Biochemist: The target is a sensor domain-containing protein from Nonomuraea.

Target sequence: MMKTGIALAAATATLAWGVPAQAASSALPKGFLLTEAAARGPHKDVERWKISDARTAGLLLDPCEHRYWSGKKATDRGRIASRTIVKTVEVESWGEQVALYRDVKAARTVMKGVRADLKRCAVGGDDFLKSTYTSRPLKVGDEGIRAVHRDFEGSIRFVAVRRGAAVLIYMEVGDSGRGLPVKDFRTQVKQAGTMATRVCGLPEARCEKA

Starting binder: MAYTVKEALARLMRSGRGGPDPKDIDEAYEAFEDSKSLRDALRLYRFVRRHYPEELPRFEAAAEELIDEALE

Folding the sequences together gives this model.
């Protein structure tokens, strides 16, 4: 009976360090992402694939490059599960990311933060190293964004979509015309639409409230 | 010497026409190792693969490590 207060402190410390994100990681079944089968299967010699379940993995669309937070930012909080897939082939790259948040409000806050970053960090560098983000709204899922990053090496197209408490991001090397016409994002829009439906098979996506 | 990846790219671009200065390559490695940005890692990877393919084995291993770190 002498150690009741010490036991509470020890239990708190153990919970912080001894409890993995096991419940959060089980929310995304193995094979759930659209590119996951290809990422886990045999690869062509020229392909490089990475898969991560880390909830701390940076968002694939991060205009301000939150270096010191390893992809974390004030508006990206409450991620309960995450899977990120990155593929590189020669000078081309693709990415697929699905993140589940504790509730719809947390996922909305992530989307608001991405929009704010697209405005605040729309222009970086100068002269030869100048880079830009341009973006437009996208009517997929409950809310969406299509964006292009451009620099001297080329361009990367992004589609970011929220459905319920899920945020879905698709990244692909490639450009878009002035005004970012939806047709230039056709593959990524199809991927995002398919995943926006698929995530609603997960109770954690909370699509009933959307 | 703690260059950003952007600074390292600028230096490599300046030397790319006549081949890279060994000093600039070493400084790019340091910047690359210090980077926490997936975008910058993929950007430097694509730049080196396109312009300095003879350096790619060195940079490719570092870029894959940075991608892994960004996904942690």
């Amino acid at each position: 009976m002498m150690k009741t207060g010490i036991a509470l402190a020890a239990a708190t410390a153990t919970l912080a360090w001894g409890v993995p994100a096991q419940a959060a990681s089980s929310a995304l079944p193995k094979g759930f992402l659209l590119t996951e089968a290809a990422a886990r299967g045999p690869h062509k010699d020229v392909e490089r694939w990475k898969i991560s379940d880390a909830r701390t993995a940076g968002l694939l669309l991060d205009p301000c490059e939150h270096r010191y937070w390893s992809g974390k930012k004030a508006t990206d909080r409450g991620r309960i599960a995450s899977r990120t897939i990155v593929k590189t082939v020669e000078v081309e790259s693709w990415g697929e990311q699905v993140a589940l948040y504790r509730d719809v409000k947390a996922a909305r806050t992530v989307m608001k933060g991405v929009r704010a970053d697209l405005k605040r960090c729309a222009v970086g560098g100068d002269d030869f190293l100048k880079s830009t983000y341009t973006s437009r709204p996208l009517k997929v899922g409950d809310e969406g964004i299509r964006a292009v990053h451009r620099d001297f090496e080329g361009s990367i197209r992004f589609v970011a979509v929220r459905r319920g408490a899920a945020v879905l991001i698709y990244m692909e090397v490639g450009d878009s015309g002035r005004g970012l016409p939806v047709k230039d994002f056709r593959t990524q829009v199809k991927q995002a639409g398919t995943m926006a439906t698929r995530v609603c098979g997960l109770p954690e996506a909370r699509c009933e409230k959307a | 010497m703690a260059y950003t990846v952007k600074e390292a790219l600028a230096r490599l671009m300046r030397s790319g026409r006549g081949g890279p200065d060994p000093k600039d390559i070493d400084e790019a490695y340091e910047a690359f190792e210090d980077s926490k940005s997936l975008r910058d890692a993929l950007r430097l990877y694509r730049f080196v693969r396109r312009h300095y393919p003879e350096e790619l084995p060195r940079f490719e291993a570092a870029a894959e490590e940075l991608i892994d770190e960004a996904l942690e």

All structures and binding outcomes here are computed, not measured. What is the net effect of Arg49Tyr in the binder?

Structural biologist: A predicted gain, making this the incumbent. Arginine on helix 3 lies against target Glu90 and Val91; tyrosine keeps only Glu90. The pose shifts, bringing binder Leu38 onto target Val86 and binder Arg39 onto target Ile156, so the benefit may come from better seating overall.

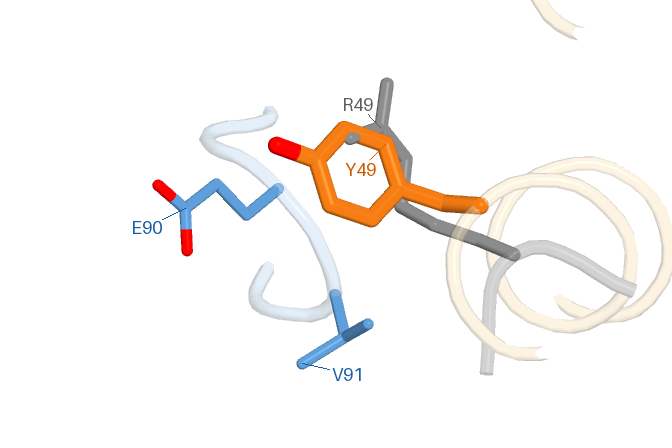
Arg49Tyr beside target Glu90 and Val91, with the old side chain gray, the new orange and target residues blue. These views use one predicted model apiece and draw its polar contacts as dashes; only those that persist from model to model count as bonds in the text.

Biochemist: How does Leu42Met/Asp68Trp/Glu69Tyr/Ala70Asp affect binding strength?

Structural biologist: Predicted strength decreases, so the incumbent stays. Binder Leu42 rests on target Ser93 and Met171, and binder Asp68 pairs with target Lys50. The variant has no reliable pose, so disruption of these contacts is only a possible cause.

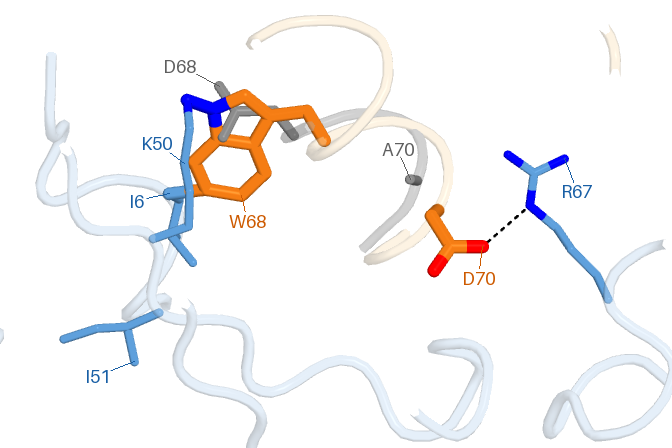
Asp68Trp and Ala70Asp near target Lys50, Ile51 and Arg67.

Biochemist: Does Ser35Trp/Arg39Leu/Leu71Tyr/Glu72Tyr push affinity up or down?

Structural biologist: Far down in the prediction, and the variant cannot be placed confidently. Leucine cannot reproduce binder Arg39's salt bridge to target Glu65 or its hydrogen bonds to target Tyr133 and His149. Tyrosine may also fit poorly where binder Leu71 meets target Thr84 and Val86.

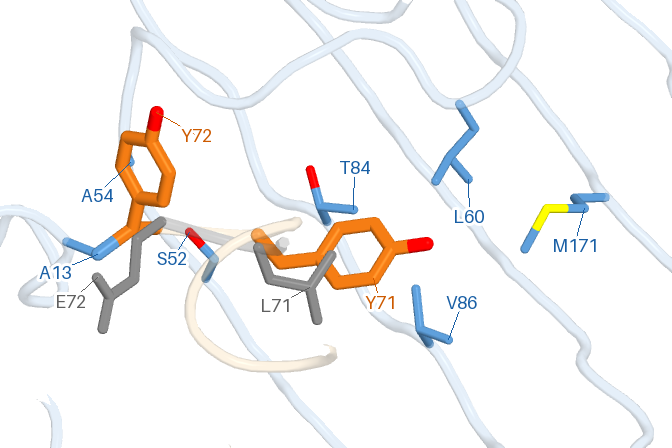
Leu71Tyr and Glu72Tyr near target Ser52, Ala54, Thr84 and Val86.

Biochemist: Does Tyr45Arg make a better or worse binder?

Structural biologist: Neither; predicted binding stays comparable, and the replacement is not kept. Packing against target Thr88 gives way to a hydrogen bond with target Glu90's backbone, plausibly an even trade.

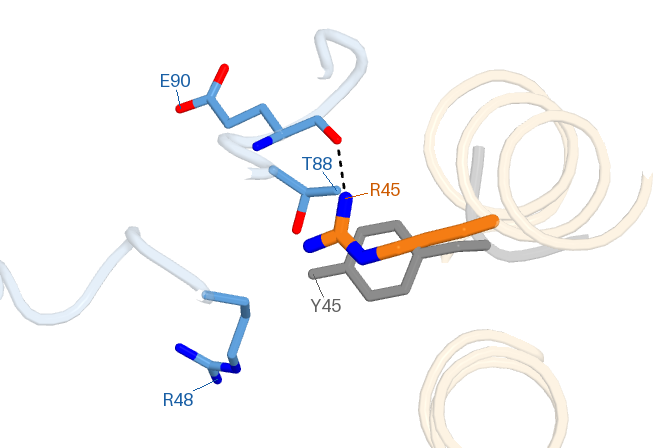
Tyr45Arg beside target Arg48, Thr88 and Glu90.

Biochemist: What is the net effect of Arg46Asn/Arg50Thr/Glu60Trp/Glu64Met?

Structural biologist: A predicted loss, with no dependable pose. In the incumbent, Arg46 hydrogen-bonds to the target backbone at Val91, Glu153 and Gly174, while the two glutamates engage the basic patch of target Arg48 and Lys50. Shortening that arginine and removing the acids could both hurt.

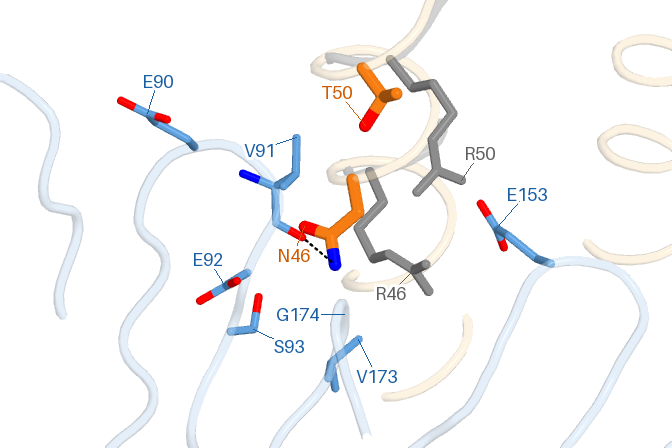
Arg46Asn and Arg50Thr near target Val91, Glu153, Val173 and Gly174.

Biochemist: What does Glu7Trp/Arg14Trp/Lys36Gln/Arg43Lys do to binding strength?

Structural biologist: Modelled strength decreases. Binder Arg43 bridges to target Glu65 and Asp151, whereas lysine holds only Asp151, perhaps because its charged tip is narrower. Binder position 7 also loses contact with target Leu129, so lysine cannot take sole blame.

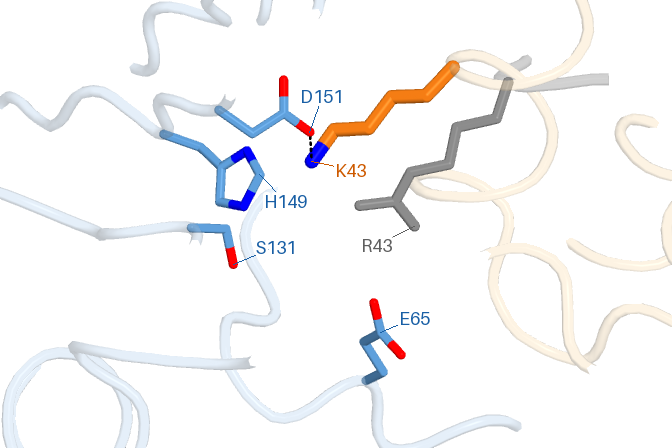
Arg43Lys among target Glu65, Ser131, His149 and Asp151.

Biochemist: Which way does Tyr49Asp move affinity?

Structural biologist: Down, as computed, so tyrosine stays. Aspartate touches target Val91 instead of Glu90, and binder Leu38 leaves target Val86. A short acid probably suits the neighbourhood of that glutamate less than a neutral ring does.

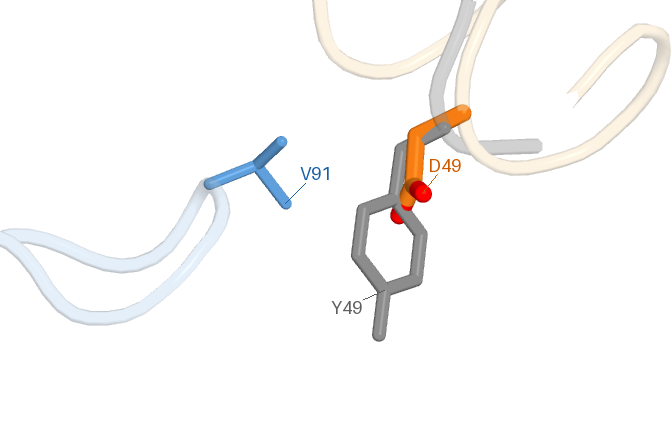
Tyr49Asp beside target Val91, with the old binder laid onto the new pose.

Biochemist: Is Lys6Glu/Arg43Val/Tyr49Lys/Arg50Tyr a better or worse binder?

Structural biologist: Worse, by prediction. Binder Lys49 gains a salt bridge to target Glu90, but valine at 43 trades arginine's bridges for packing against target Leu129 and Phe152. Binder position 6 loses its hydrogen bond to target Ser131 and puts an acid near target Asp126, which may repel it.

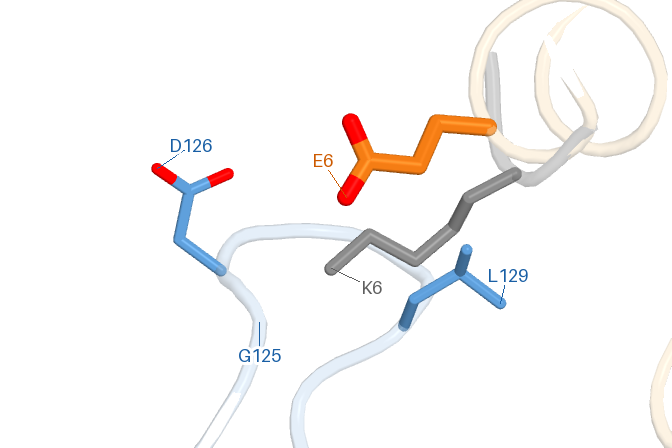
Lys6Glu near target Gly125, Asp126 and Leu129, with the old binder laid onto the new pose.

Biochemist: What is the net result of Lys6His/Arg14Tyr/Ala70Asp/Glu72Phe?

Structural biologist: A loss in expected binding. Histidine hydrogen-bonds to target Leu129's backbone instead of Ser131, and tyrosine reaches target Phe152 as well as Phe128. However, salt bridges vanish from binder Arg43 to target Asp151 and from binder Glu64 to target Arg48, possibly outweighing the added packing.

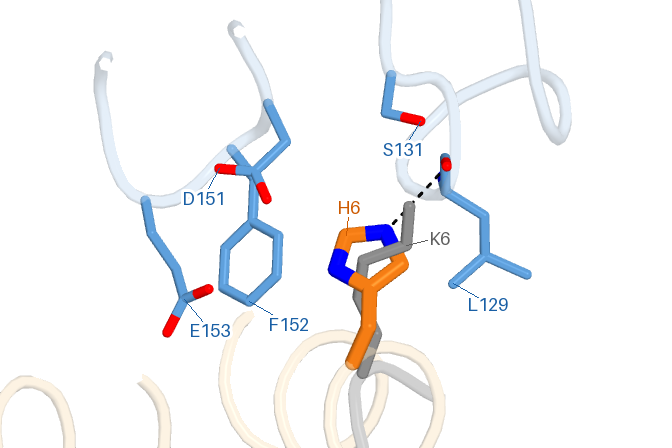
Lys6His near target Leu129, Ser131, Asp151 and Phe152.

Biochemist: What is the impact of Ser35Tyr?

Structural biologist: Predicted binding strength decreases, leaving Arg49Tyr as the only replacement carried so far. Serine grazes target Arg67; tyrosine finds no stable partner. Binder Arg43 also loses its bridge to target Glu65, suggesting that the bulk disturbs the fit.

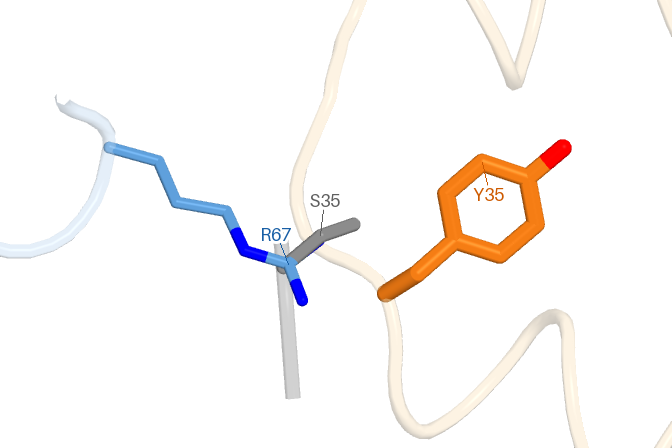
Ser35Tyr beside target Arg67.

Biochemist: Does Pro22Leu/Asp34Arg/Asp40Ala/Phe47Met send affinity up or down?

Structural biologist: Up in the model, and all four join the incumbent. Phenylalanine only brushes target Glu153, while flexible methionine settles against it and target Phe152. Alanine removes an acid near target Glu65, plausibly easing repulsion. Binder positions 22 and 34 make no lasting contact before or after. The round cannot separate their contributions.

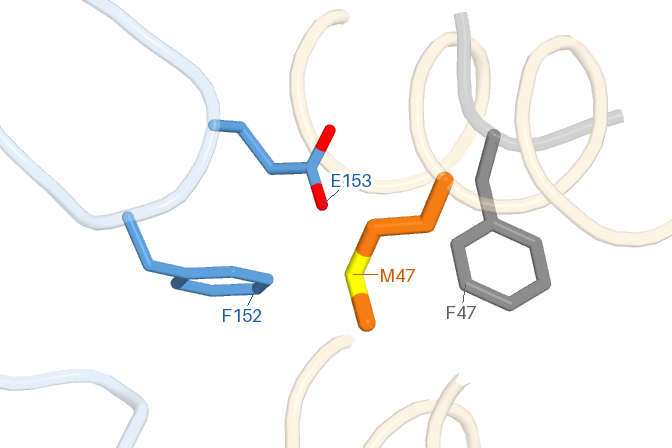
Phe47Met beside target Phe152 and Glu153.

Biochemist: Does Tyr45Arg/Tyr52Phe give a better or worse binder?

Structural biologist: A better one, as predicted, and both are kept. Binder position 45 goes from skimming target Glu90 to hydrogen-bonding with its backbone; position 52 has no steady contact either way. Tyr45Arg alone makes little difference on the earlier incumbent, so the gain could reflect Tyr52Phe, the changed background or their combination.

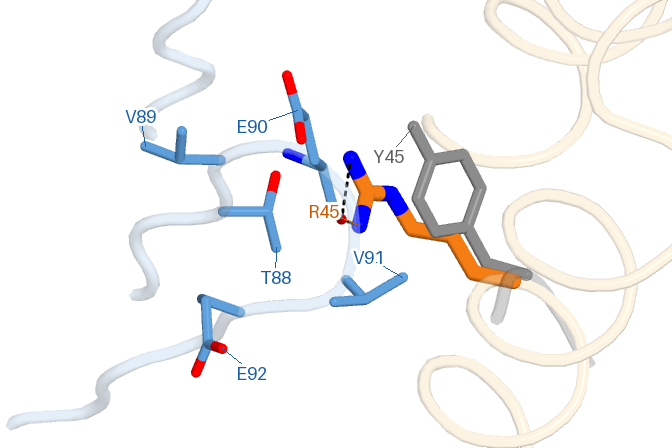
Tyr45Arg beside target Thr88, Glu90 and Val91.

Biochemist: What net effect does Glu27Phe/Ser35Tyr/Lys36Trp/Arg46Leu have?

Structural biologist: A large predicted loss. Tryptophan leans on target Arg67 and leucine retains target Val91, but phenylalanine loses glutamate's contact with target Phe128. The pose shifts, and binder Arg39 loses its hydrogen bond to target His149. The added bulk may unseat the binder.

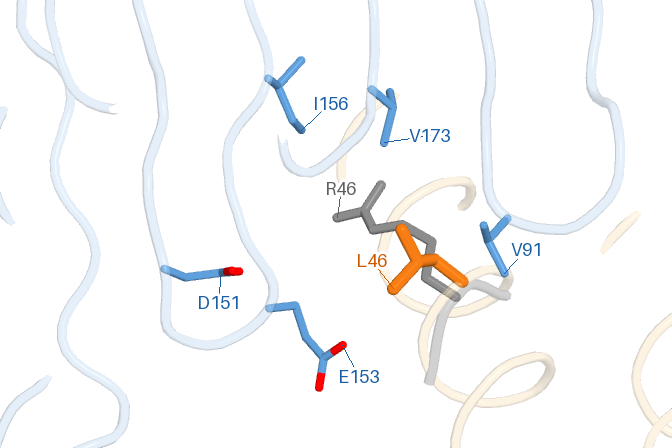
Arg46Leu among target Val91, Glu153, Ile156 and Val173.

Biochemist: How does binding strength respond to Asp24Phe/Arg46Phe?

Structural biologist: It decreases in the model. Binder position 24 still meets target Phe128, and position 46 adds target Glu153 to Val91. But binder Arg50 loses its hydrogen bond to that glutamate's backbone. A ring may suit this partly polar site less than arginine, though neither replacement is tested alone.

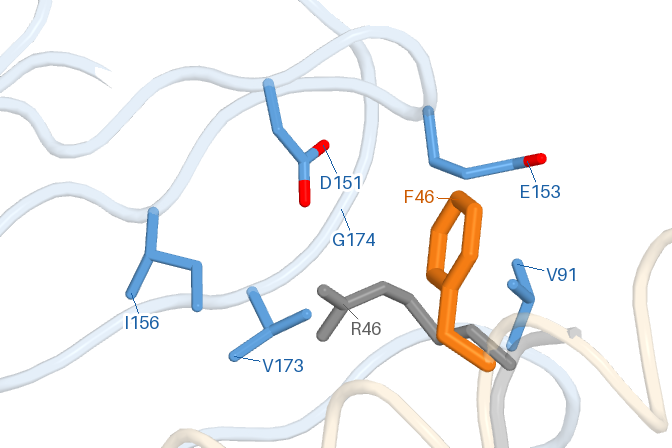
Arg46Phe among target Val91, Glu153, Val173 and Gly174.

Biochemist: Does Arg14Glu raise or lower affinity?

Structural biologist: Neither, it seems from the prediction, so the incumbent stands. Neither side chain steadily touches the target in this pose, which probably explains why reversing the charge is tolerated.

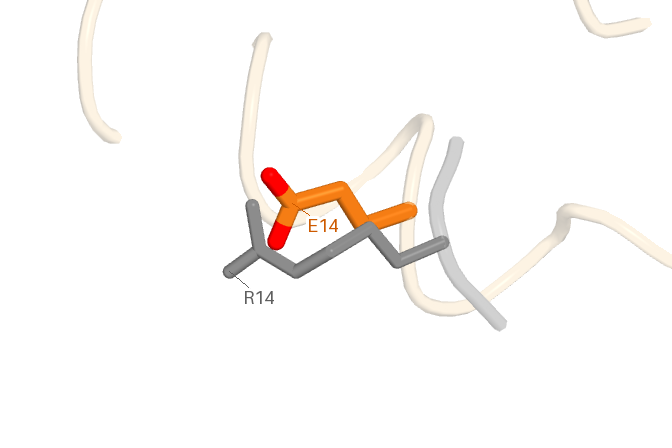
Arg14Glu, with no target residue close enough to draw.

Biochemist: Is the binder better or worse with Met13Phe/Glu27Arg/Ser37Thr/Leu56Phe?

Structural biologist: Better, by prediction, and all four are kept. Threonine, with its extra methyl, rests on target Glu65 where serine has no stable contact, and binder Arg46 gains target Val173. Binder position 27 leaves target Phe128 and just grazes Leu129. Binder positions 13 and 56 remain without steady contacts, so the interface cannot explain any part they play.

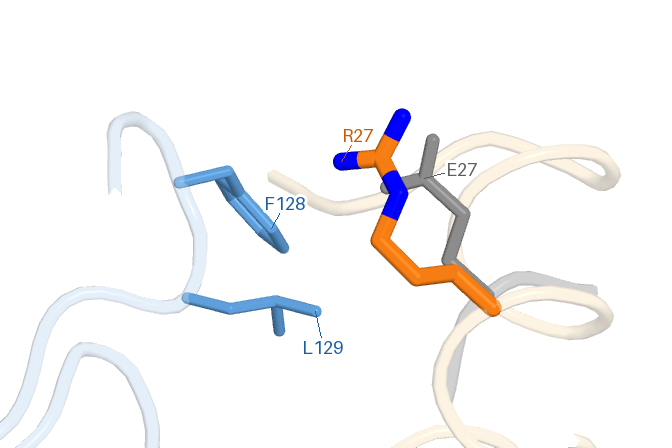
Glu27Arg near target Phe128 and Leu129.

Biochemist: Which design is best overall?

Structural biologist: This last incumbent, predicted to bind far better than the start, with a confidently modelled interface.

Final binder: MAYTVKEALARLFRSGRGGPDLKDIDRAYEAFERSKTLRAALRLRRMVYRHFPEEFPRFEAAAEELIDEALE

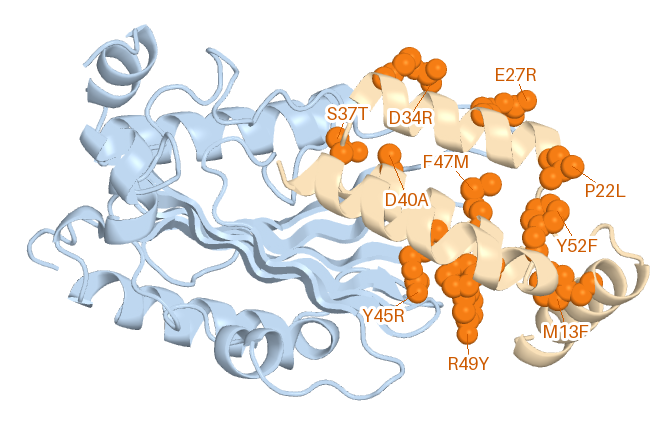
The final complex, with the target pale blue, the binder pale orange and side chains that differ from the start as orange spheres.

Biochemist: What does this target want from a binder?

Structural biologist: The predictions favor a basic helix 3 and an acidic helix 4. Binder Arg39, Arg43 and Arg50 pair with target Glu65, Asp151 and Glu153 respectively, while binder Glu60, Glu64 and Asp68 meet target Arg48 and Lys50. Leucines at binder positions 38, 42 and 71 cover the target's strands around Val86, Ser93 and Met171.

They also favor binder Arg45, Arg46 and Tyr49 along target Glu90 and Val91, with tyrosine the only gain shown by a lone replacement. Flexible Met47, neutral Ala40 and Thr37 in the binder have support only as members of groups.

They argue against an acid at binder position 49, a large aromatic at 35, and combinations that remove the salt bridges or replace Arg46. In these models, extra packing tends not to repay the loss of well-placed charged and hydrogen-bonding groups.